An arginine stands out on one strand of the target, a NIPSNAP domain-containing protein, placing a positive charge in a largely hydrophobic site formed by strands and helices.

Target sequence: MSQYQLRVYTLRSPEALVAYENIWSQHIPGMAKHRITTHGVWTVPAAPGSEEPQLYALVSYRDADDVQERLEAYLSSPEFRADMEGFDISQIVGVAESVLTPTADSPLR

Starting nanobody sequence: QVQLQESGGGLVQPGGSLRLSCAASGFTFSKEDMYWVRQAPEKGLEWVSTIKPDDGSTYYKDSVKGRFTVSRDNAKNTLYLQMNSLKPEDAAQYYCARDLMFLFPGAYRGQGTQVTVSS

Here is the predicted structure of the unmutated complex.
């Protein structure tokens, strides 16, 4: 059974969200080369009283793979470096992650 | 091997102060963006502060701005976080991170240092 991770990124502004959304479109195939599957990427407008919108990404790792090894290989890859070129990382003001276990009848298992 | 070791946490009353340190090795510290992040129980990593290598520009999460100060000593490969006017919501395990590794929490392997705020 695959390990699923839901990552939530909080961006400083709507402009930063658009920029990071474009980066994630490039991340999808780059992560796939490292056996990290992207199941969805979503945006969420800022909560009331905030100007910090969010990007959600659902990924999974194969049951047989070491999550840290896969992720470190991806982060060291030329694909990841190219994706992040020119992006101002200070525009990401929060990162949250949930490790998810599929239920028995989940469409994603 | 990249290694980051945090220290300086502890128990403090609301309004108190702590200074965190992060000893870094295995990479060229002076050329890397450095980050403080924190994790409260059953929550994800929350970005706290950034310090850039070039001009030393600093950035803070809104809720800590004016209370926390990040700094670095490139000669000692050490990152610092001065935390003043601590609040209960600041209680967390604090971690330092180099460059982009905080964007992918599964890659982060530091032990962190615990900050507890209680009366």
């Amino acid at each position: 059974m695959s390990q699923y991770q839901l990552r939530v990124y909080t961006l400083r502004s709507p402009e930063a969200l658009v920029a990071y959304e474009n980066i994630w479109s490039q991340h999808i195939p780059g992560m796939a080369k490292h056996r990290i599957t992207t199941h969805g990427v979503w945006t969420v407008p800022a909560a009331p009283g905030s100007e910090e919108p969010q990007l959600y990404a659902l990924v999974s790792y194969r049951d047989a793979d070491d999550v840290q090894e896969r992720l470190e290989a991806y982060l060291s890859s030329p694909e990841f470096r190219a994706d992040m070129e020119g992006f101002d990382i200070s525009q990401i003001v929060g990162v949250a992650e949930s490790v998810l276990t599929p239920t028995a009848d989940s469409p994603l298992r | 091997q990249v290694q980051l070791q945090e220290s300086g946490g502890g128990l403090v009353q609301p309004g108190g102060s702590l200074r965190l340190s992060c000893a870094a090795s295995g990479f060229t510290f002076s050329k890397e963006d450095m980050y403080w992040v924190r994790q409260a129980p059953e929550k994800g990593l929350e970005w706290v502060s950034t310090i850039k290598p070039d001009d030393g520009s600093t950035y803070y999460k809104d809720s800590v701005k004016g209370r926390f100060t990040v700094s670095r000593d490139n000669a000692k490969n050490t990152l610092y976080l001065q935390m003043n006017s601590l609040k209960p919501e600041d209680a967390a395990q604090y971690y330092c991170a180099r460059d982009l590794m905080f964007l992918f929490p599964g890659a982060y392997r530091g032990q962190g240092t615990q900050v507890t705020v209680s009366s």

All structures and outcomes here came from computation and remain plausible predictions, untested by experiment. Residues are numbered sequentially along each chain, not by an antibody scheme. Each step mutated the nanobody's CDR3 loop and was compared with the baseline, the best design up to that point.

## Step 1: F104L

Binder F104 lay against that arginine, target R7, and the helical residues L71, Y74, L75 and F80. With leucine there, the design ranked lower. It had no reliable pose, but a smaller, nonaromatic side chain probably filled this pocket less well.

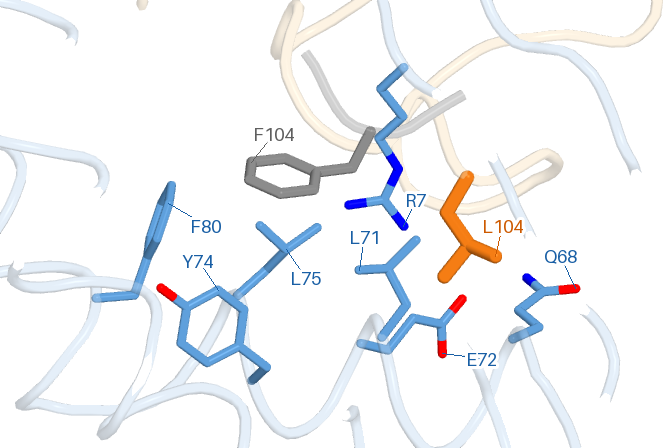
F104L overlaid on the baseline pose, with the old side chain gray, the new one orange and target residues, including R7, L71 and F80, blue. These views use one predicted model apiece and draw its polar contacts as dashes; a bond that most other predictions lack is treated as absent in the text.

## Step 2: F104P

Proline replaced the same pocket-filling ring. This variant was a far poorer predicted binder, and its placement was uncertain. Proline offers little bulk and restricts the backbone, either of which could have mattered.

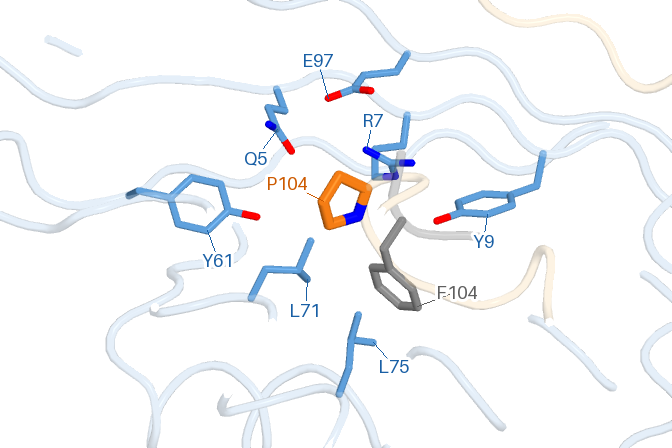
F104P with target R7, Y9, L71 and L75.

## Step 3: M101R

Binder M101, which had no consistent target contact, became arginine. The design ranked far higher and became the baseline. R101 formed a salt bridge with target E72 and rested against L75, suggesting that a long side chain with a positive tip suited both helical neighbours.

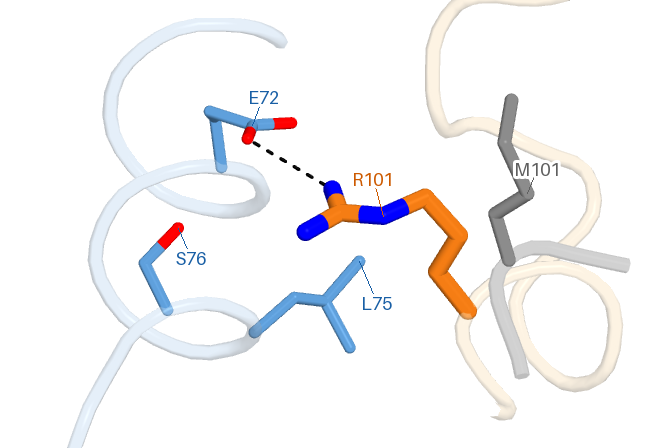
M101R with target E72, L75 and S76.

## Step 4: L100G

Glycine replaced binder L100, which leaned on target M84 and I89. The mutation was predicted to be harmful. G100 only grazed target F80 and I89, and binder D62 lost its salt bridge to target R12. Reduced hydrophobic burial and a looser loop were plausible causes.

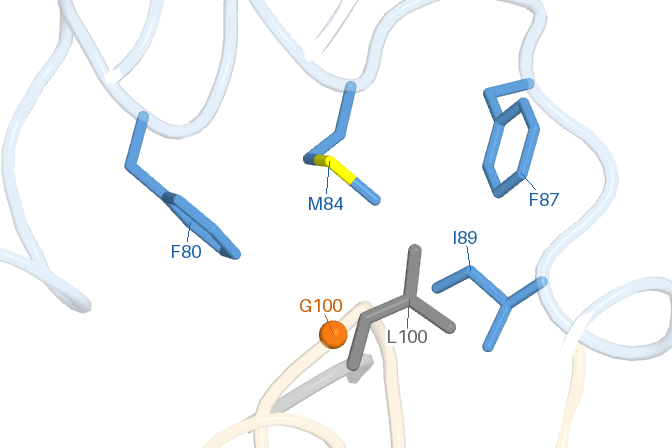
L100G with target F80, M84 and I89.

## Step 5: P105F

Binder P105, seated on target strand residues V95 and E97, became phenylalanine. The result was expected to be a weaker binder. Although polar contacts appeared elsewhere, the new ring merely brushed target R7. Compact proline probably fitted the strand better.

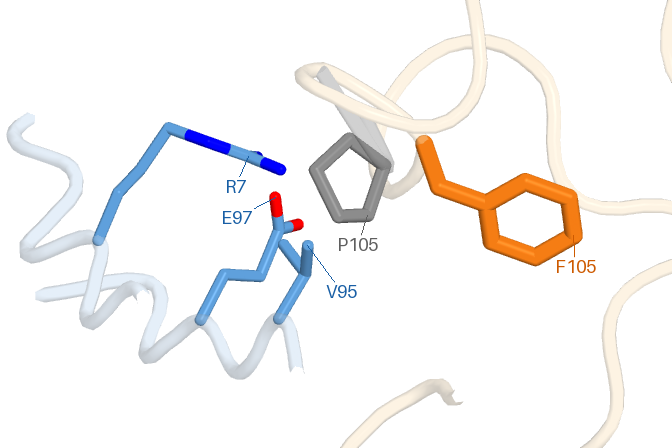
P105F with target R7, V95 and E97.

## Step 6: F104I/A107Q

This pair changed binder F104, in the pocket, and A107, which touched target L71. The variant ranked far lower, with no dependable pose. Losing the ring or putting a polar group beside L71 could each have contributed.

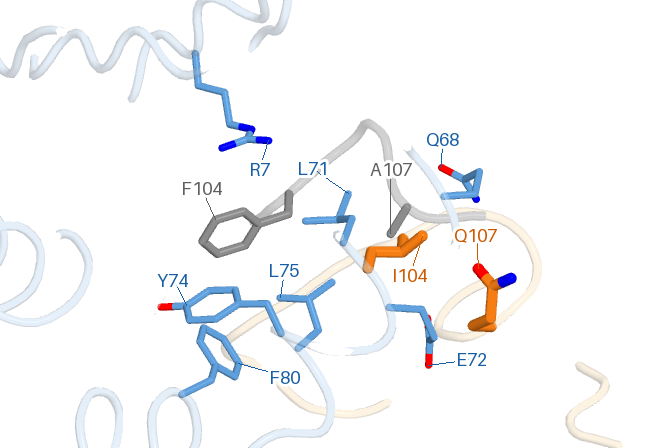
F104I/A107Q overlaid on the baseline pose, with target R7, L71 and F80.

## Step 7: L100P/G106L

Binder L100 contacted target M84 and I89, while the G106 backbone hydrogen-bonded to target E97. Changing them to proline and leucine was predicted to destabilize the complex greatly. P100 still reached target F80 and I89, and L106 kept the backbone bond, but binder F104 lost target W24 and Y74. The loop may have been distorted, though neither mutation could be singled out.

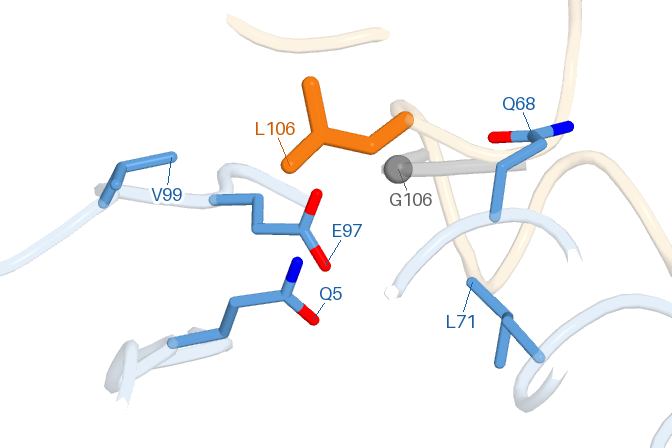
G106L with target Q5, E97 and V99.

## Step 8: L103K

Lysine replaced binder L103, which nestled among target Y9, I89 and I92 and made a backbone hydrogen bond to Y9. A much weaker binder was expected. No trustworthy pose emerged, but burying a charge among these residues was probably costly.

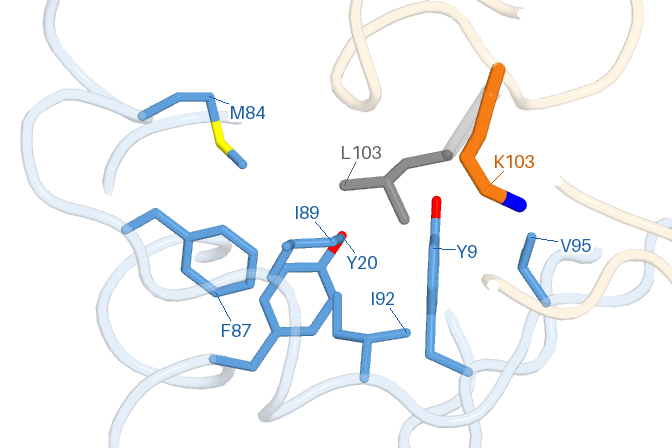
L103K overlaid on the baseline pose, with target Y9, I89 and I92.

## Step 9: F104P

Proline was tried again, now with binder R101 present and F104 also touching target W24 and M31. It ranked far lower and could not be placed reliably. The added salt bridge apparently could not compensate.

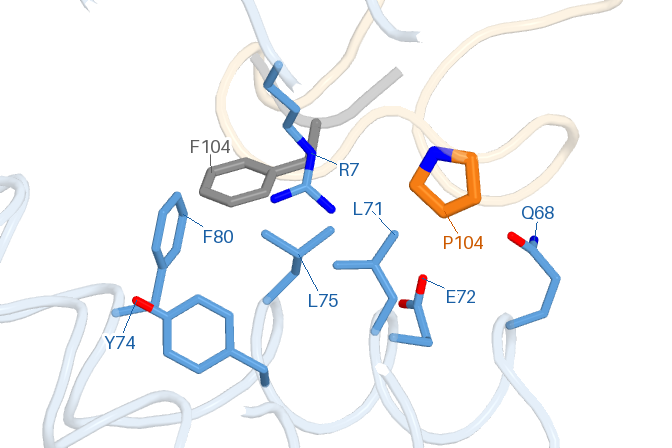
F104P overlaid on the baseline pose, with target R7, L75 and F80.

## Step 10: F104M/P105Y

Methionine replaced binder F104 in the pocket, and tyrosine replaced P105 on target V95 and E97. The pair was predicted to be very harmful. The pose shifted: M104 moved to target I92 and V95, while Y105 reached Y20, H27, L75 and F80. New hydrogen bonds seemingly failed to offset the rearrangement, which cost framework contacts with target S90 and R12.

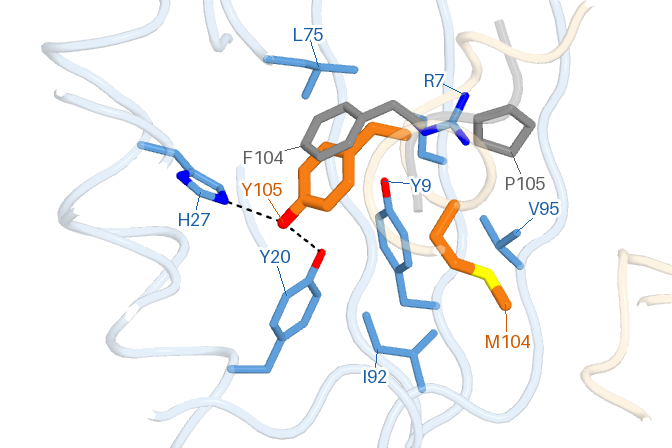
F104M/P105Y with target Y20, H27, I92 and V95.

## Step 11: F102W

Binder F102, in contact with target I89, was enlarged to tryptophan. This gave a better predicted binder and was carried forward. W102 spanned target I89, I92 and V95, probably burying more hydrophobic surface. Binder R98 also gained a salt bridge to target E72, and binder R101 a hydrogen bond to target S76.

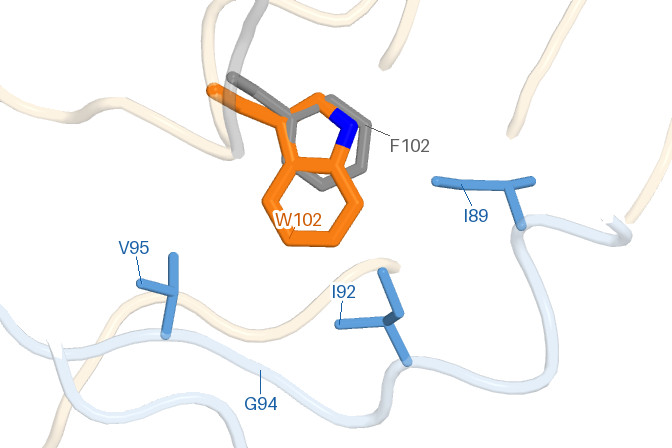
F102W with target I89, I92 and V95.

## Step 12: R101M/A107L

Binder R101, which engaged target E72, L75 and S76, returned to methionine, while binder A107, beside target L71, became leucine. The design ranked far lower. L107 touched more of the helix, but M101 only skimmed target L75. Given step 3, losing the arginine was the likelier cause.

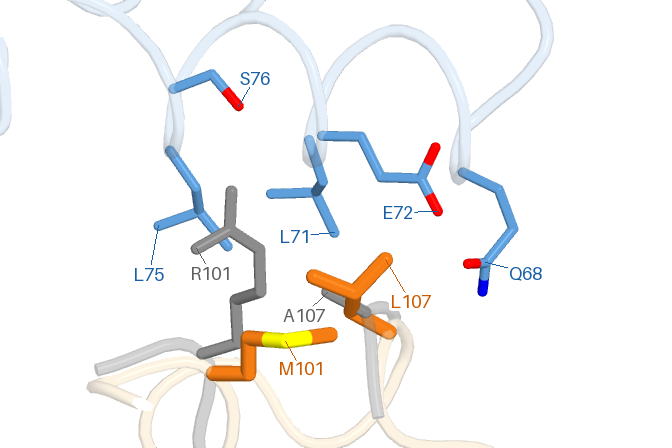
R101M/A107L with target L71, E72, L75 and S76.

## Step 13: W102A

Alanine replaced the binder tryptophan covering target I89, I92 and V95. This was predicted to destabilize the complex severely. The pose was unresolved, but a methyl group presumably left much of that patch uncovered.

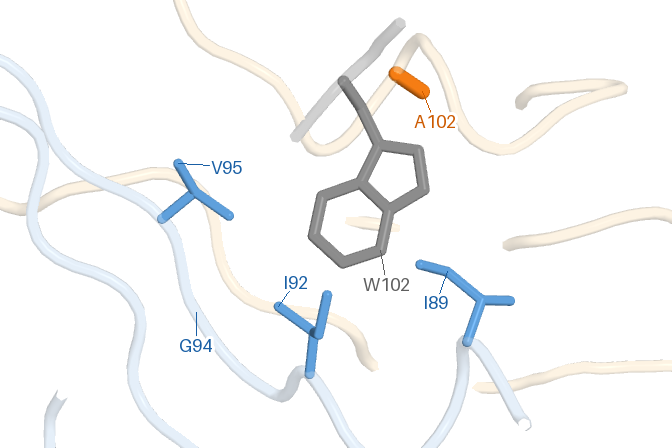
W102A with target I89, I92 and V95.

## Step 14: Y108L

Binder Y108, with no persistent target contact, became leucine. The mutation was predicted to be harmless, ranking about the same, and the baseline was unchanged. L108 found no partner either, which likely explained the tolerance.

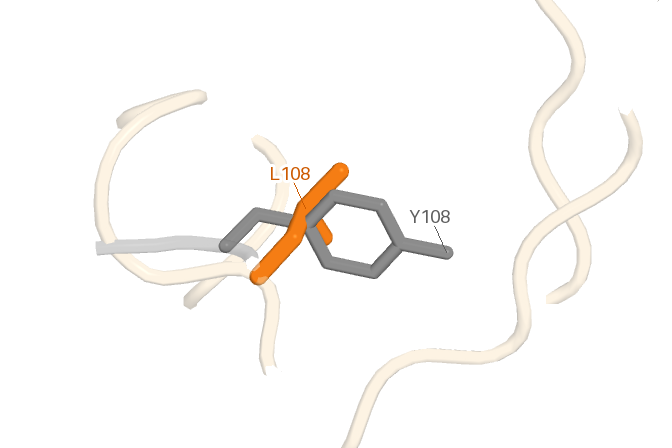
Y108L, with no target residue near enough to draw.

## Step 15: R101S

Serine replaced binder R101 at target E72, L75 and S76. The variant was a much poorer predicted binder. S101 scarcely reached L75 and made neither the salt bridge nor the hydrogen bond, suggesting that polarity could not substitute for length and charge.

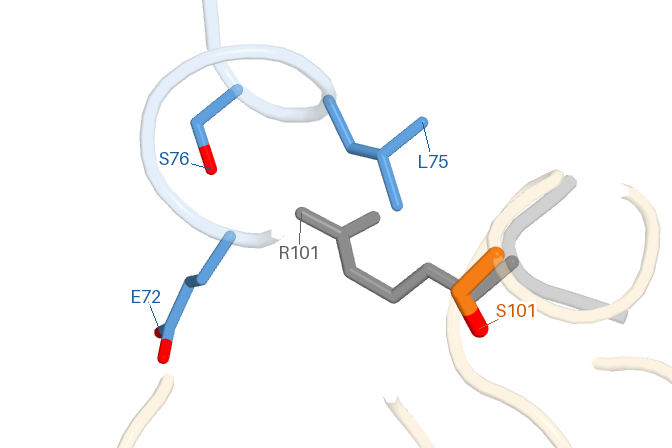
R101S with target E72, L75 and S76.

## Step 16: G106S/Y108L

Binder G106, bonded through its backbone to target E97, became serine, and the noncontacting Y108 became leucine. The pair ranked higher, and both entered the baseline. S106 kept the backbone bond and added hydrogen bonds to target Q5 and E97. Because Y108L alone was neutral, the serine hydroxyl probably supplied the gain.

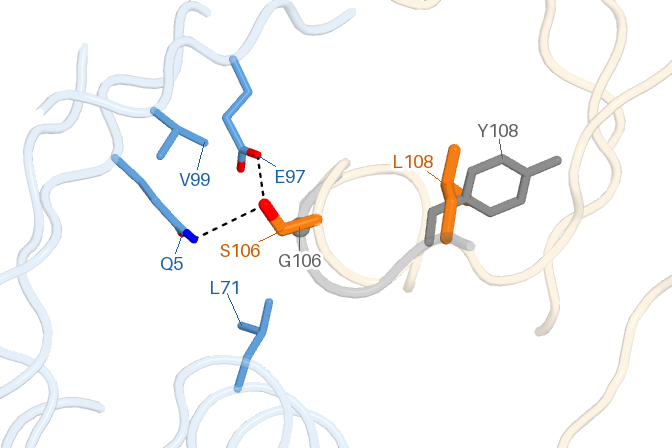
G106S/Y108L with target Q5, E97 and V99.

## Step 17: P105S/S106T

Serine replaced binder P105, on target V95 and E97, and threonine replaced binder S106, bonded to target Q5 and E97. The result was expected to be a far weaker binder. Both new residues made only glancing contacts, and the hydrogen bonds disappeared. Lost proline rigidity, threonine's extra methyl or both may have displaced this stretch.

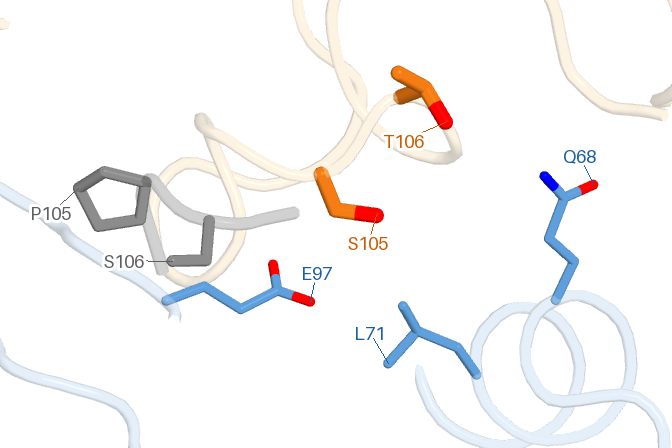
P105S/S106T with the old binder overlaid on the new pose, beside target Q68, L71 and E97.

## Step 18: F104E

Glutamate replaced binder F104 among target R7, M31, L71, L75 and F80. The design ranked far lower and yielded no credible pose. Any attraction to R7 was probably outweighed by losing the ring and burying a charge.

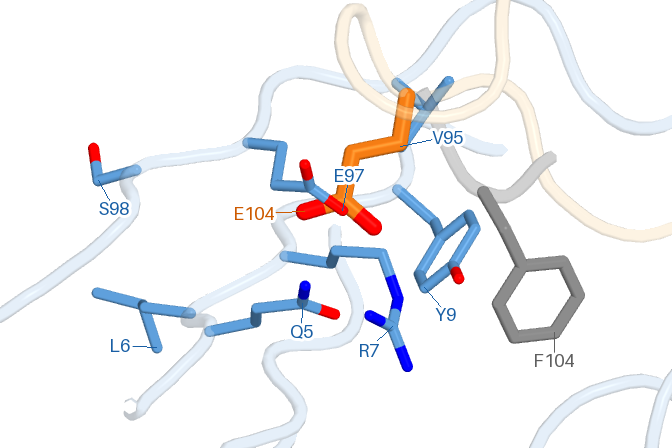
F104E overlaid on the baseline pose, with target R7, Y9 and E97.

## The best design and what the target favors

The best design carried M101R/F102W/G106S/Y108L and ranked far higher than the start.

Its sequence: QVQLQESGGGLVQPGGSLRLSCAASGFTFSKEDMYWVRQAPEKGLEWVSTIKPDDGSTYYKDSVKGRFTVSRDNAKNTLYLQMNSLKPEDAAQYYCARDLRWLFPSALRGQGTQVTVSS

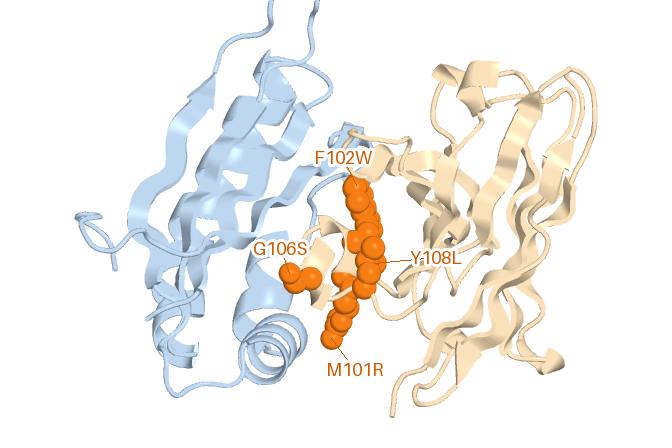
The final complex, with the target pale blue, the binder pale orange and side chains that differ from the start as orange spheres.

The predictions favored a hydrophobic core in CDR3: aromatic F104 between target R7 and the helices, L103 beside target Y9, broad W102 over target I92 and V95, and L100 against target M84 and I89. Around it, they favored long, positive R101 at target E72, compact P105 on the strand, and small, hydrogen-bonding S106 at target Q5 and E97. Framework residues L45 and W47, never varied, paired their backbones with target V95 and V93.

Binder position 108 accepted either tyrosine or leucine. The predictions argued against replacing F104, shrinking residues 100 to 102, putting charge at 103 or 104, or exchanging P105 for a bulky aromatic residue.